# Tuning a minibinder against a CATRA system-associated protein

The starting design was an 86-residue minibinder that rested its second and fourth helices against its target, a CATRA system-associated protein from Actinomycetes. All structures and binding effects here were computed, not measured.

Target sequence, possibly one domain of the protein: MEDDIRDDALSLLREALAWRLIGDRWRAVDRALDGMAAALERGEADAFRRVLHDLELAGPTRVVPIEGASVLPAPEPVRERINQLVHTLAEVDRPDRRSPQDDRDVAAD

Starting binder: NAVKEFAKLLKELEKNVSEDEVDDALREIHKKYEKIKPHASRKTTIKVLKLIIKFLKELKKKFPEPRKRIKRAIKFYEHELKEAEQ

A model of the two together, with the target as the first chain:
């Protein structure tokens, strides 16, 4: 899986921990998280990308088109899944934390 | 036809969308794309995707706050375009 997609996924998953959504939206989030986990398990980058977009679209909107339901924070099971995915994605990125000379590469941009 | 319908939608969004409404615009575009994709020819799908990508690149220039979200959407539609062009 490309580093760019992994970084976008980490960013979006961390945003989702702070979301407040109507209950129906949390079901869409839950389905997207299931799809992301499945795609990672099978190494299916195209499926992961599509489901990441589903997660993006499940997120909050500034315009509230319909009244009648309270917004809710992430349910406990959803929060647990997000944290599991964040951990999985961070592990793939960091098999070894020693990158070549983080501080000494000032000569290169 | 689907290309004209999309062009009309994108023109209206370009005219009317404020920074606070970007998320709704992205949802509306995706909803319409999903409706068209199963029934559109490969050629039509390519044309629609090019329109969407062009619009989103302009939107990204215009609105700094949602830029990251718009950038992720562009990546999605560029991937769809690559698949359609195979």
């Amino acid at each position: 899986m490309e580093d760019d997609i992994r970084d976008d996924a980490l960013s979006l998953l961390r945003e989702a921990l702070a979301w407040r959504l109507i209950g129906d939206r949390w079901r869409a989030v839950d389905r997207a998280l299931d799809g992301m986990a499945a795609a990672l398990e099978r190494g299916e980058a195209d499926a992961f990308r599509r489901v990441l977009h589903d997660l993006e679209l499940a997120g909050p909107t500034r315009v509230v088109p319909i009244e009648g339901a309270s917004v809710l924070p992430a349910p406990e099971p959803v929060r647990e899944r997000i944290n599991q995915l964040v951990h999985t994605l961070a592990e793939v990125d960091r098999p070894d934390r020693r990158s070549p000379q983080d501080d000494r590469d000032v000569a290169a941009d | 036809n689907a290309v004209k319908e999309f062009a009309k939608l994108l023109k209206e969004l370009e005219k009317n969308v404020s920074e606070d409404e970007v998320d709704d615009a992205l949802r509306e575009i995706h909803k319409k794309y999903e409706k068209i994709k199963p029934h559109a020819s490969r050629k039509t799908t390519i044309k629609v995707l090019k329109l969407i990508i062009k619009f989103l690149k302009e939107l990204k220039k215009k609105f700094p706050e949602p830029r990251k979200r718009i950038k992720r959407a562009i990546k999605f539609y560029e991937h769809e375009l690559k698949e359609a062009e195979q």

On the binder's helix 2, Arg27 and His30 lay against target Leu57, while Asp20 and Asp24 reached the target loop carrying Thr61 and Arg62. On helix 4, Arg69, Arg72 and Lys75 faced the target's acidic Asp4, Asp8, Glu15 and Glu56. Further along, binder Phe76 sat against target Arg50 and His53, and binder Glu80 and Glu83 formed salt bridges with that same arginine.

## Step 1: Position 80

The variant with lysine in place of Glu80 was predicted to bind less avidly than the starting design. Lysine found no lasting partner, and target Arg50 lost its salt bridges to binder positions 80 and 83, along with its packing against Phe76. A positive charge was probably unwelcome beside this arginine, and Glu80 stayed.

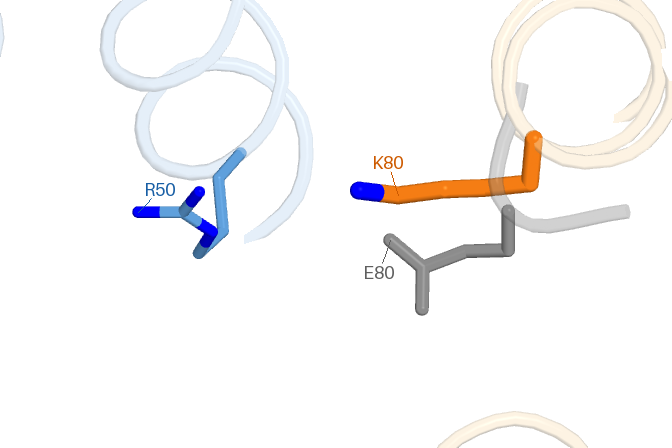
Lysine in place of Glu80 near target Arg50, with the old side chain gray, the new one orange and the target blue. Dashes in these pictures mark polar contacts in a single prediction; the text follows the consensus of the predictions, so the two can differ.

## Step 2: Position 79

Glycine in place of His79 was a keeper, with better predicted binding, and this design became the current lead. Histidine had hydrogen-bonded to target Asp46 and Arg49, whereas glycine only grazed Arg49. Lost contacts do not explain a gain, though removing the ring may have relieved crowding.

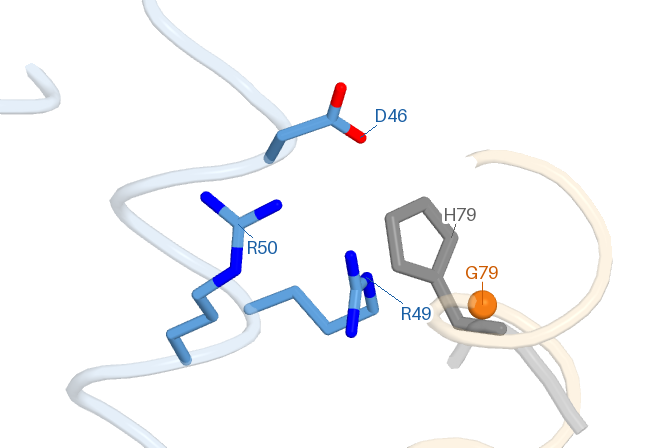
Glycine in place of His79, with target Asp46, Arg49 and Arg50.

## Step 3: Position 65

Putting aspartate in place of Glu65 loosened the current lead's modelled grip. In the lead, this loop glutamate formed a salt bridge with target Arg62. Aspartate, one carbon shorter, apparently could not reach, and binder Lys75 also stopped packing against target Asp4. Glu65 was retained.

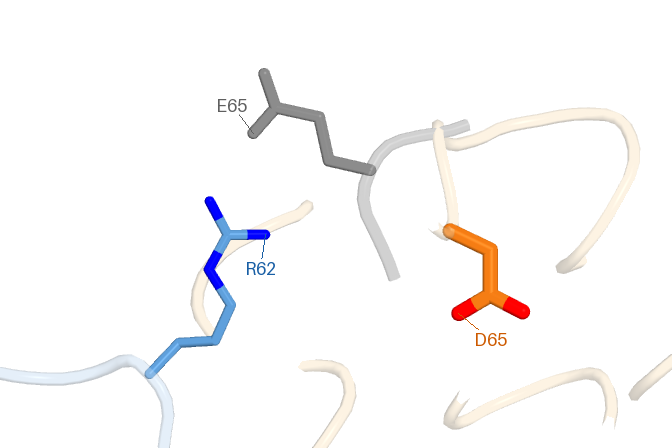
Aspartate in place of Glu65, with target Arg62.

## Step 4: Position 32

Alanine in place of Lys32 amounted to a neutral change in predicted binding. Neither side chain engaged the target steadily from this spot on helix 2, so there was probably little to lose. The lead stayed as it was.

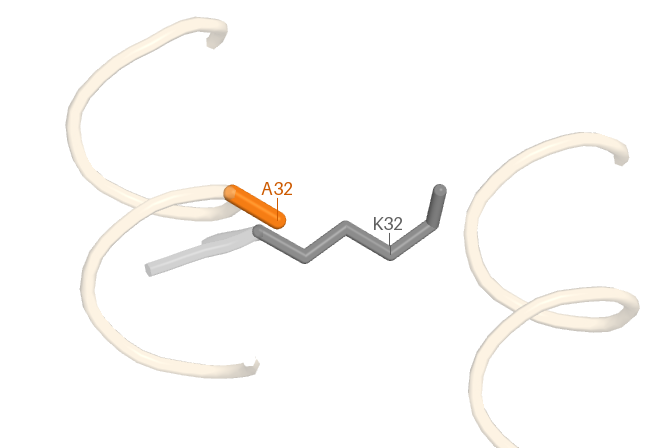
Alanine in place of Lys32, with no target residue near enough to draw.

## Step 5: Position 20

With glutamate in place of Asp20, the computed binding verdict was steady. The aspartate on helix 2 had just brushed target Arg62 and Val63. The longer glutamate settled against Arg62, but brought no evident benefit and was not adopted.

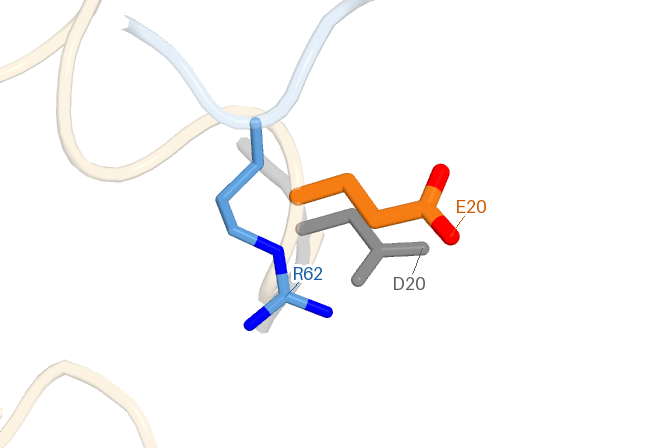
Glutamate in place of Asp20, with target Arg62.

## Step 6: Position 76

The variant with tryptophan in place of Phe76 was expected to bind far less avidly than the current lead. Phenylalanine had nestled against target Arg50 and His53, with a backbone hydrogen bond to Arg49. The variant could not be placed reliably on the target and was discarded. Its double ring may have been too bulky for the site.

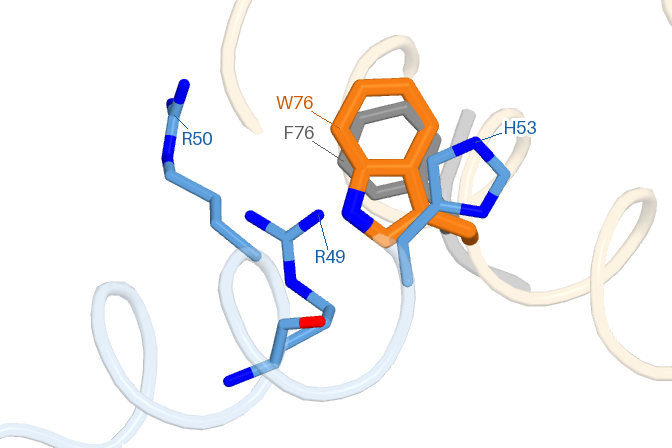
Tryptophan in place of Phe76, with target Arg49, Arg50 and His53.

## Step 7: Positions 75, 76 and 80

Asparagine in place of Lys75, tyrosine in place of Phe76 and aspartate in place of Glu80 made a keeper, predicted to bind far better. All three entered the lead.

Asn75 traded salt bridges with target Asp4 and Asp8 for a hydrogen bond to Asp8. Tyr76 preserved the phenylalanine's contacts, and Asp80 still paired with target Arg49 and Arg50. Elsewhere, binder Asp24 and Lys71 gained salt bridges to target Arg62 and Asp8 respectively, and binder Arg72 gained a hydrogen bond to target Ser11. Binder Glu65 lost its salt bridge, and Asp23 its packing against target Thr61. The interface seemed to have resettled, and no single substitution could take the credit.

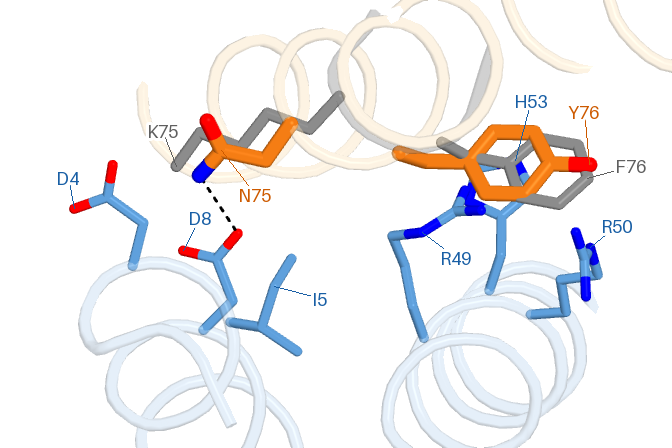
Tyrosine in place of Phe76 and asparagine in place of Lys75, with target Asp4, Asp8, Arg49, Arg50 and His53.

## Step 8: Position 20

Introducing valine in place of Asp20 left the lead's predicted grip unchanged. A backbone hydrogen bond with target Arg62 gave way to glancing contact with Arg62 and Val63, while binder Tyr76 picked up packing against target Arg49. Asp20 stayed, though this position appeared to tolerate both acidic and nonpolar side chains.

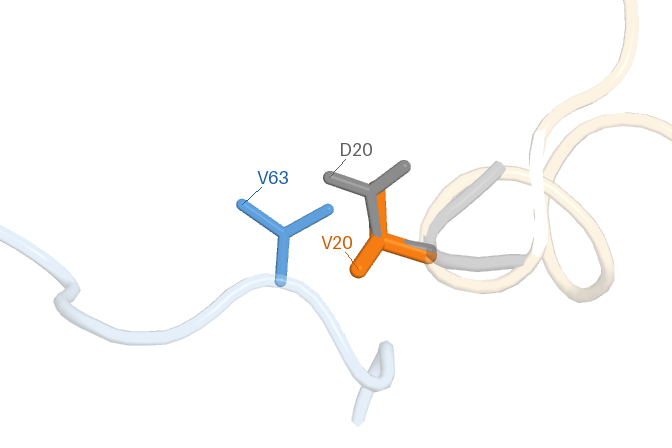
Valine in place of Asp20 near target Val63, with the old binder laid onto the new pose.

## Step 9: Position 30

Tyrosine in place of His30 was a predicted improvement and joined the lead. Both rings lay against target His53 and Leu57, so the partners alone did not explain the gain. The larger tyrosine may have covered this partly hydrophobic patch more fully.

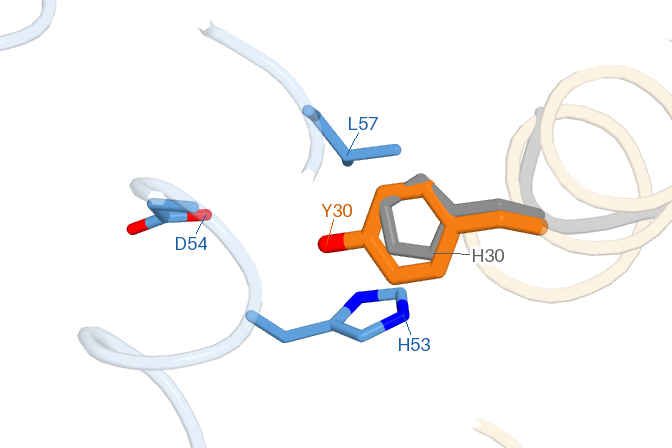
Tyrosine in place of His30, with target His53, Asp54 and Leu57.

## Step 10: Positions 72, 75 and 80

With glutamine in place of Arg72, proline in place of Asn75 and serine in place of Asp80, computed binding worsened sharply, and the lead stood. No dependable bound arrangement emerged. Neutral side chains could not reproduce the salt bridges from Arg72 to target Glu15 and Glu56, or from Asp80 to target Arg49 and Arg50. Proline also tends to disrupt helices, so any of the three could have contributed.

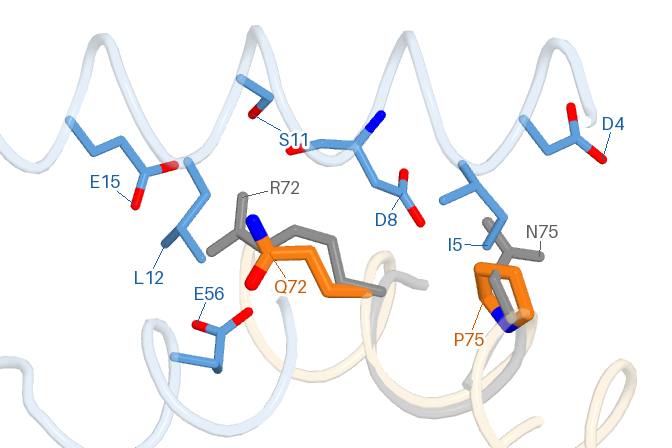
Glutamine in place of Arg72 and proline in place of Asn75, laid onto the earlier pose, with target Asp8, Ser11, Leu12, Glu15 and Glu56.

## Step 11: Position 71

The variant with histidine in place of Lys71 was predicted to bind less avidly than the current lead and was set aside. Lysine had formed a salt bridge with target Asp8, which the shorter, mostly uncharged histidine scarcely reached. This suggested that the charge pair mattered.

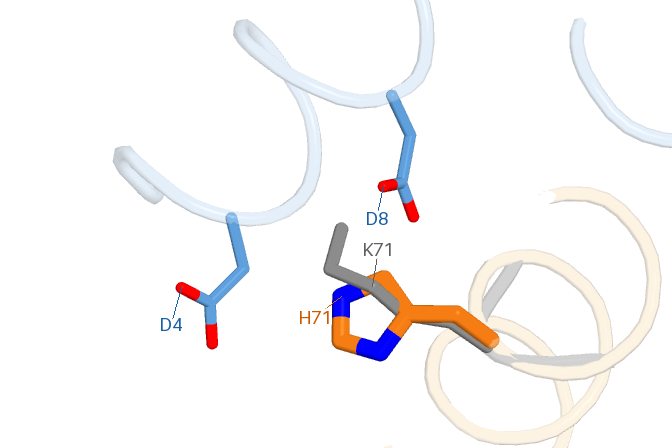
Histidine in place of Lys71, with target Asp4 and Asp8.

## Step 12: Positions 37, 80 and 83

The variant with methionine in place of Lys37, tyrosine in place of Asp80 and asparagine in place of Glu83 was one to drop, with far worse predicted binding. Methionine removed a positive charge near target Arg50, but the other substitutions erased the salt bridges to target Arg49 and Arg50. Binder Lys71 also lost its bridge, and Tyr76 shifted its packing from target Arg50 to Arg49, giving up its backbone hydrogen bond. These losses probably outweighed any relief from repulsion.

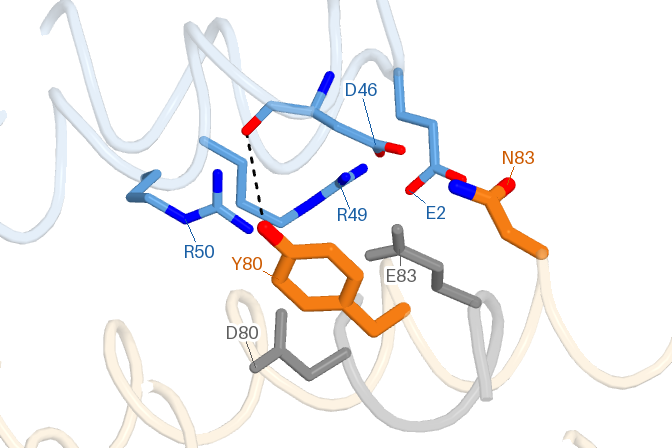
Tyrosine in place of Asp80 and asparagine in place of Glu83, with target Glu2, Asp46, Arg49 and Arg50.

## Step 13: Positions 71, 76 and 80

Grafting in asparagine in place of Lys71, leucine in place of Tyr76 and tyrosine in place of Asp80 greatly loosened the modelled grip, and none was kept. Leu76 lay against target Arg49 and Leu52, while Tyr80 took over contact with target His53. Helix 2 gained contacts too, but these apparently could not offset losing the ring at 76 and the salt bridges at 71 and 80.

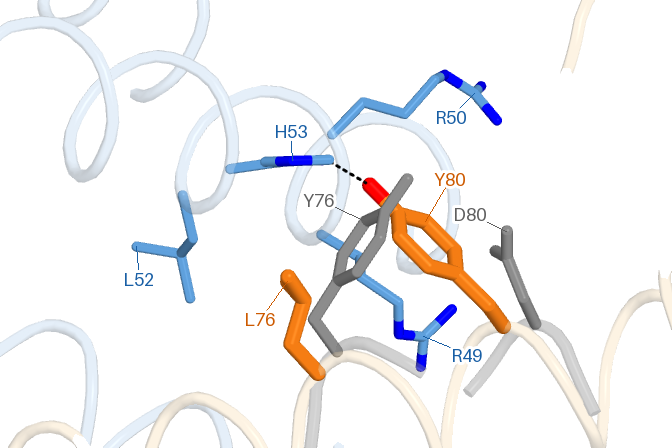
Leucine in place of Tyr76 and tyrosine in place of Asp80, with target Arg49, Arg50, Leu52 and His53.

## Step 14: Positions 69, 72 and 82

Lysine in place of Arg69, tyrosine in place of Arg72 and arginine in place of Lys82 added up to a large predicted setback, leaving the lead unchanged. Both original arginines had paired with target Glu56, and Lys82 with target Glu2. The variant had no trustworthy placement to compare. Only position 72 lost its charge, making it a plausible but unproven cause.

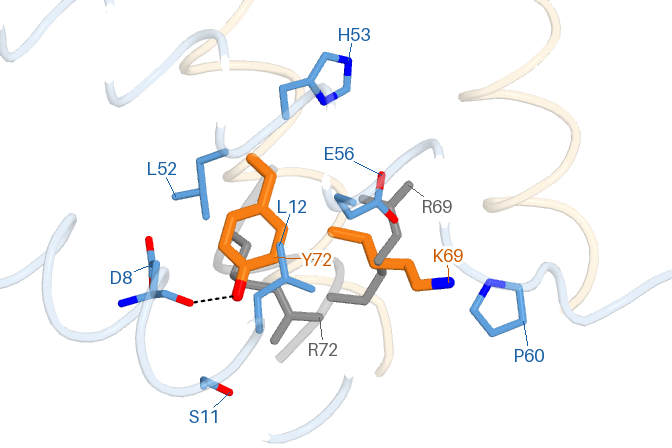
Tyrosine in place of Arg72 and lysine in place of Arg69, with target Asp8, Ser11, Leu12, Glu15 and Glu56.

## Step 15: Position 23

With serine in place of Asp23, predicted binding worsened, so the aspartate stayed. It had only skimmed target Pro60 and Thr61, and serine made no lasting contact. Binder Arg69 also lost its packing against target Glu56, but these small changes did not clearly explain the result.

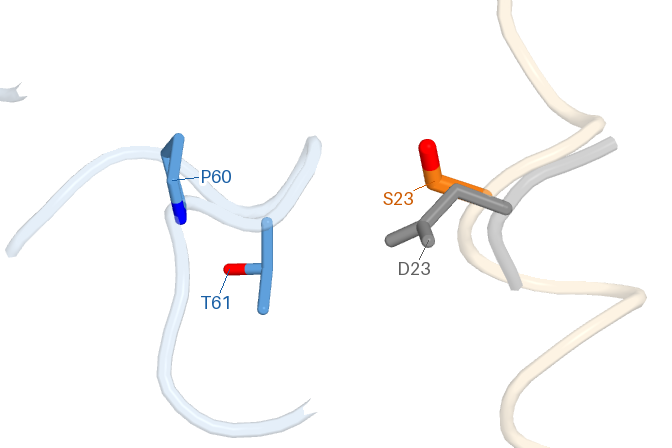
Serine in place of Asp23, with target Pro60 and Thr61.

## Step 16: Positions 30, 79 and 80

The variant with histidine in place of Tyr30, alanine in place of Gly79 and glutamate in place of Asp80 was expected to bind far less avidly than the current lead and was rejected. Positions 30 and 80 kept their partners, but Ala79 pressed against target Arg49, and binder Tyr76 lost its backbone hydrogen bond to that residue. Undoing step 9 probably cost something, and renewed crowding at 79 may have added to it.

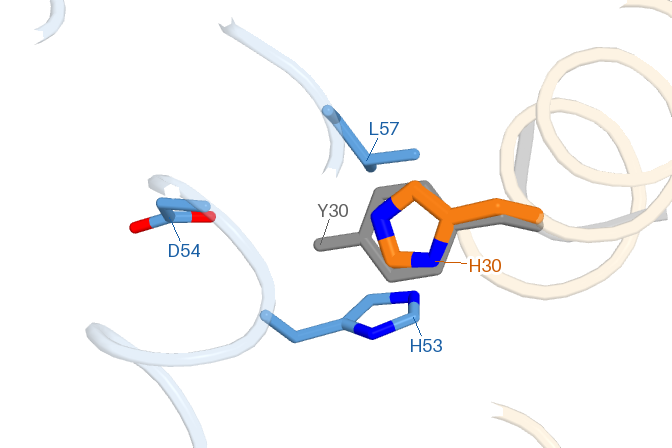
Histidine in place of Tyr30, with target His53, Asp54 and Leu57.

## The resulting design

The best design came from step 9 and was predicted to bind far better than the start. It carried Tyr30, Asn75, Tyr76, Gly79 and Asp80.

Final binder: NAVKEFAKLLKELEKNVSEDEVDDALREIYKKYEKIKPHASRKTTIKVLKLIIKFLKELKKKFPEPRKRIKRAINYYEGDLKEAEQ

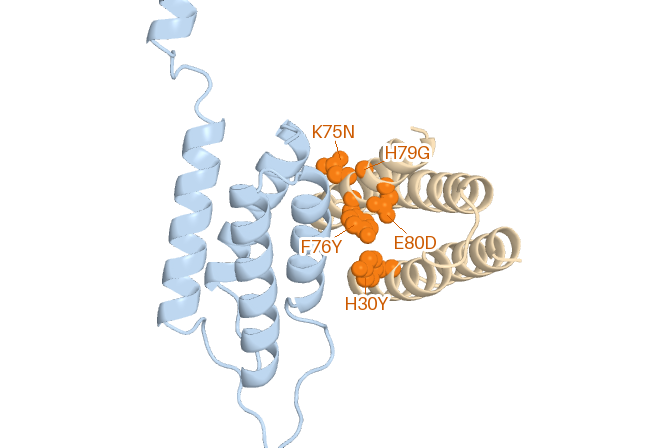
The final complex, with the target pale blue, the binder pale orange and the side chains that differ from the start as orange spheres.

## What this target wants

The predictions favored matching charges along binder helix 4: positive side chains at 69, 71 and 72 facing target Asp8, Glu15 and Glu56, and acids at 80 and 83 facing target Arg49 and Arg50. Single substitutions supported this at 71 and 80, while the rest was inferred from contacts and combined changes.

Around target His53, they favored tyrosine at binder position 30 and a single aromatic ring at 76, with glycine nearby at 79. Asparagine suited 75, at least alongside Tyr76 and Asp80. Near the target's loop, binder Arg27 supplied hydrogen bonds to the backbone but was never varied, and Asp23 and Glu65 fared better than their replacements. Binder positions 20 and 32 tolerated the changes tried.

The predictions argued against tryptophan at 76, lysine at 80, and combinations that stripped charge from 72 or 80, including one that put proline into helix 4.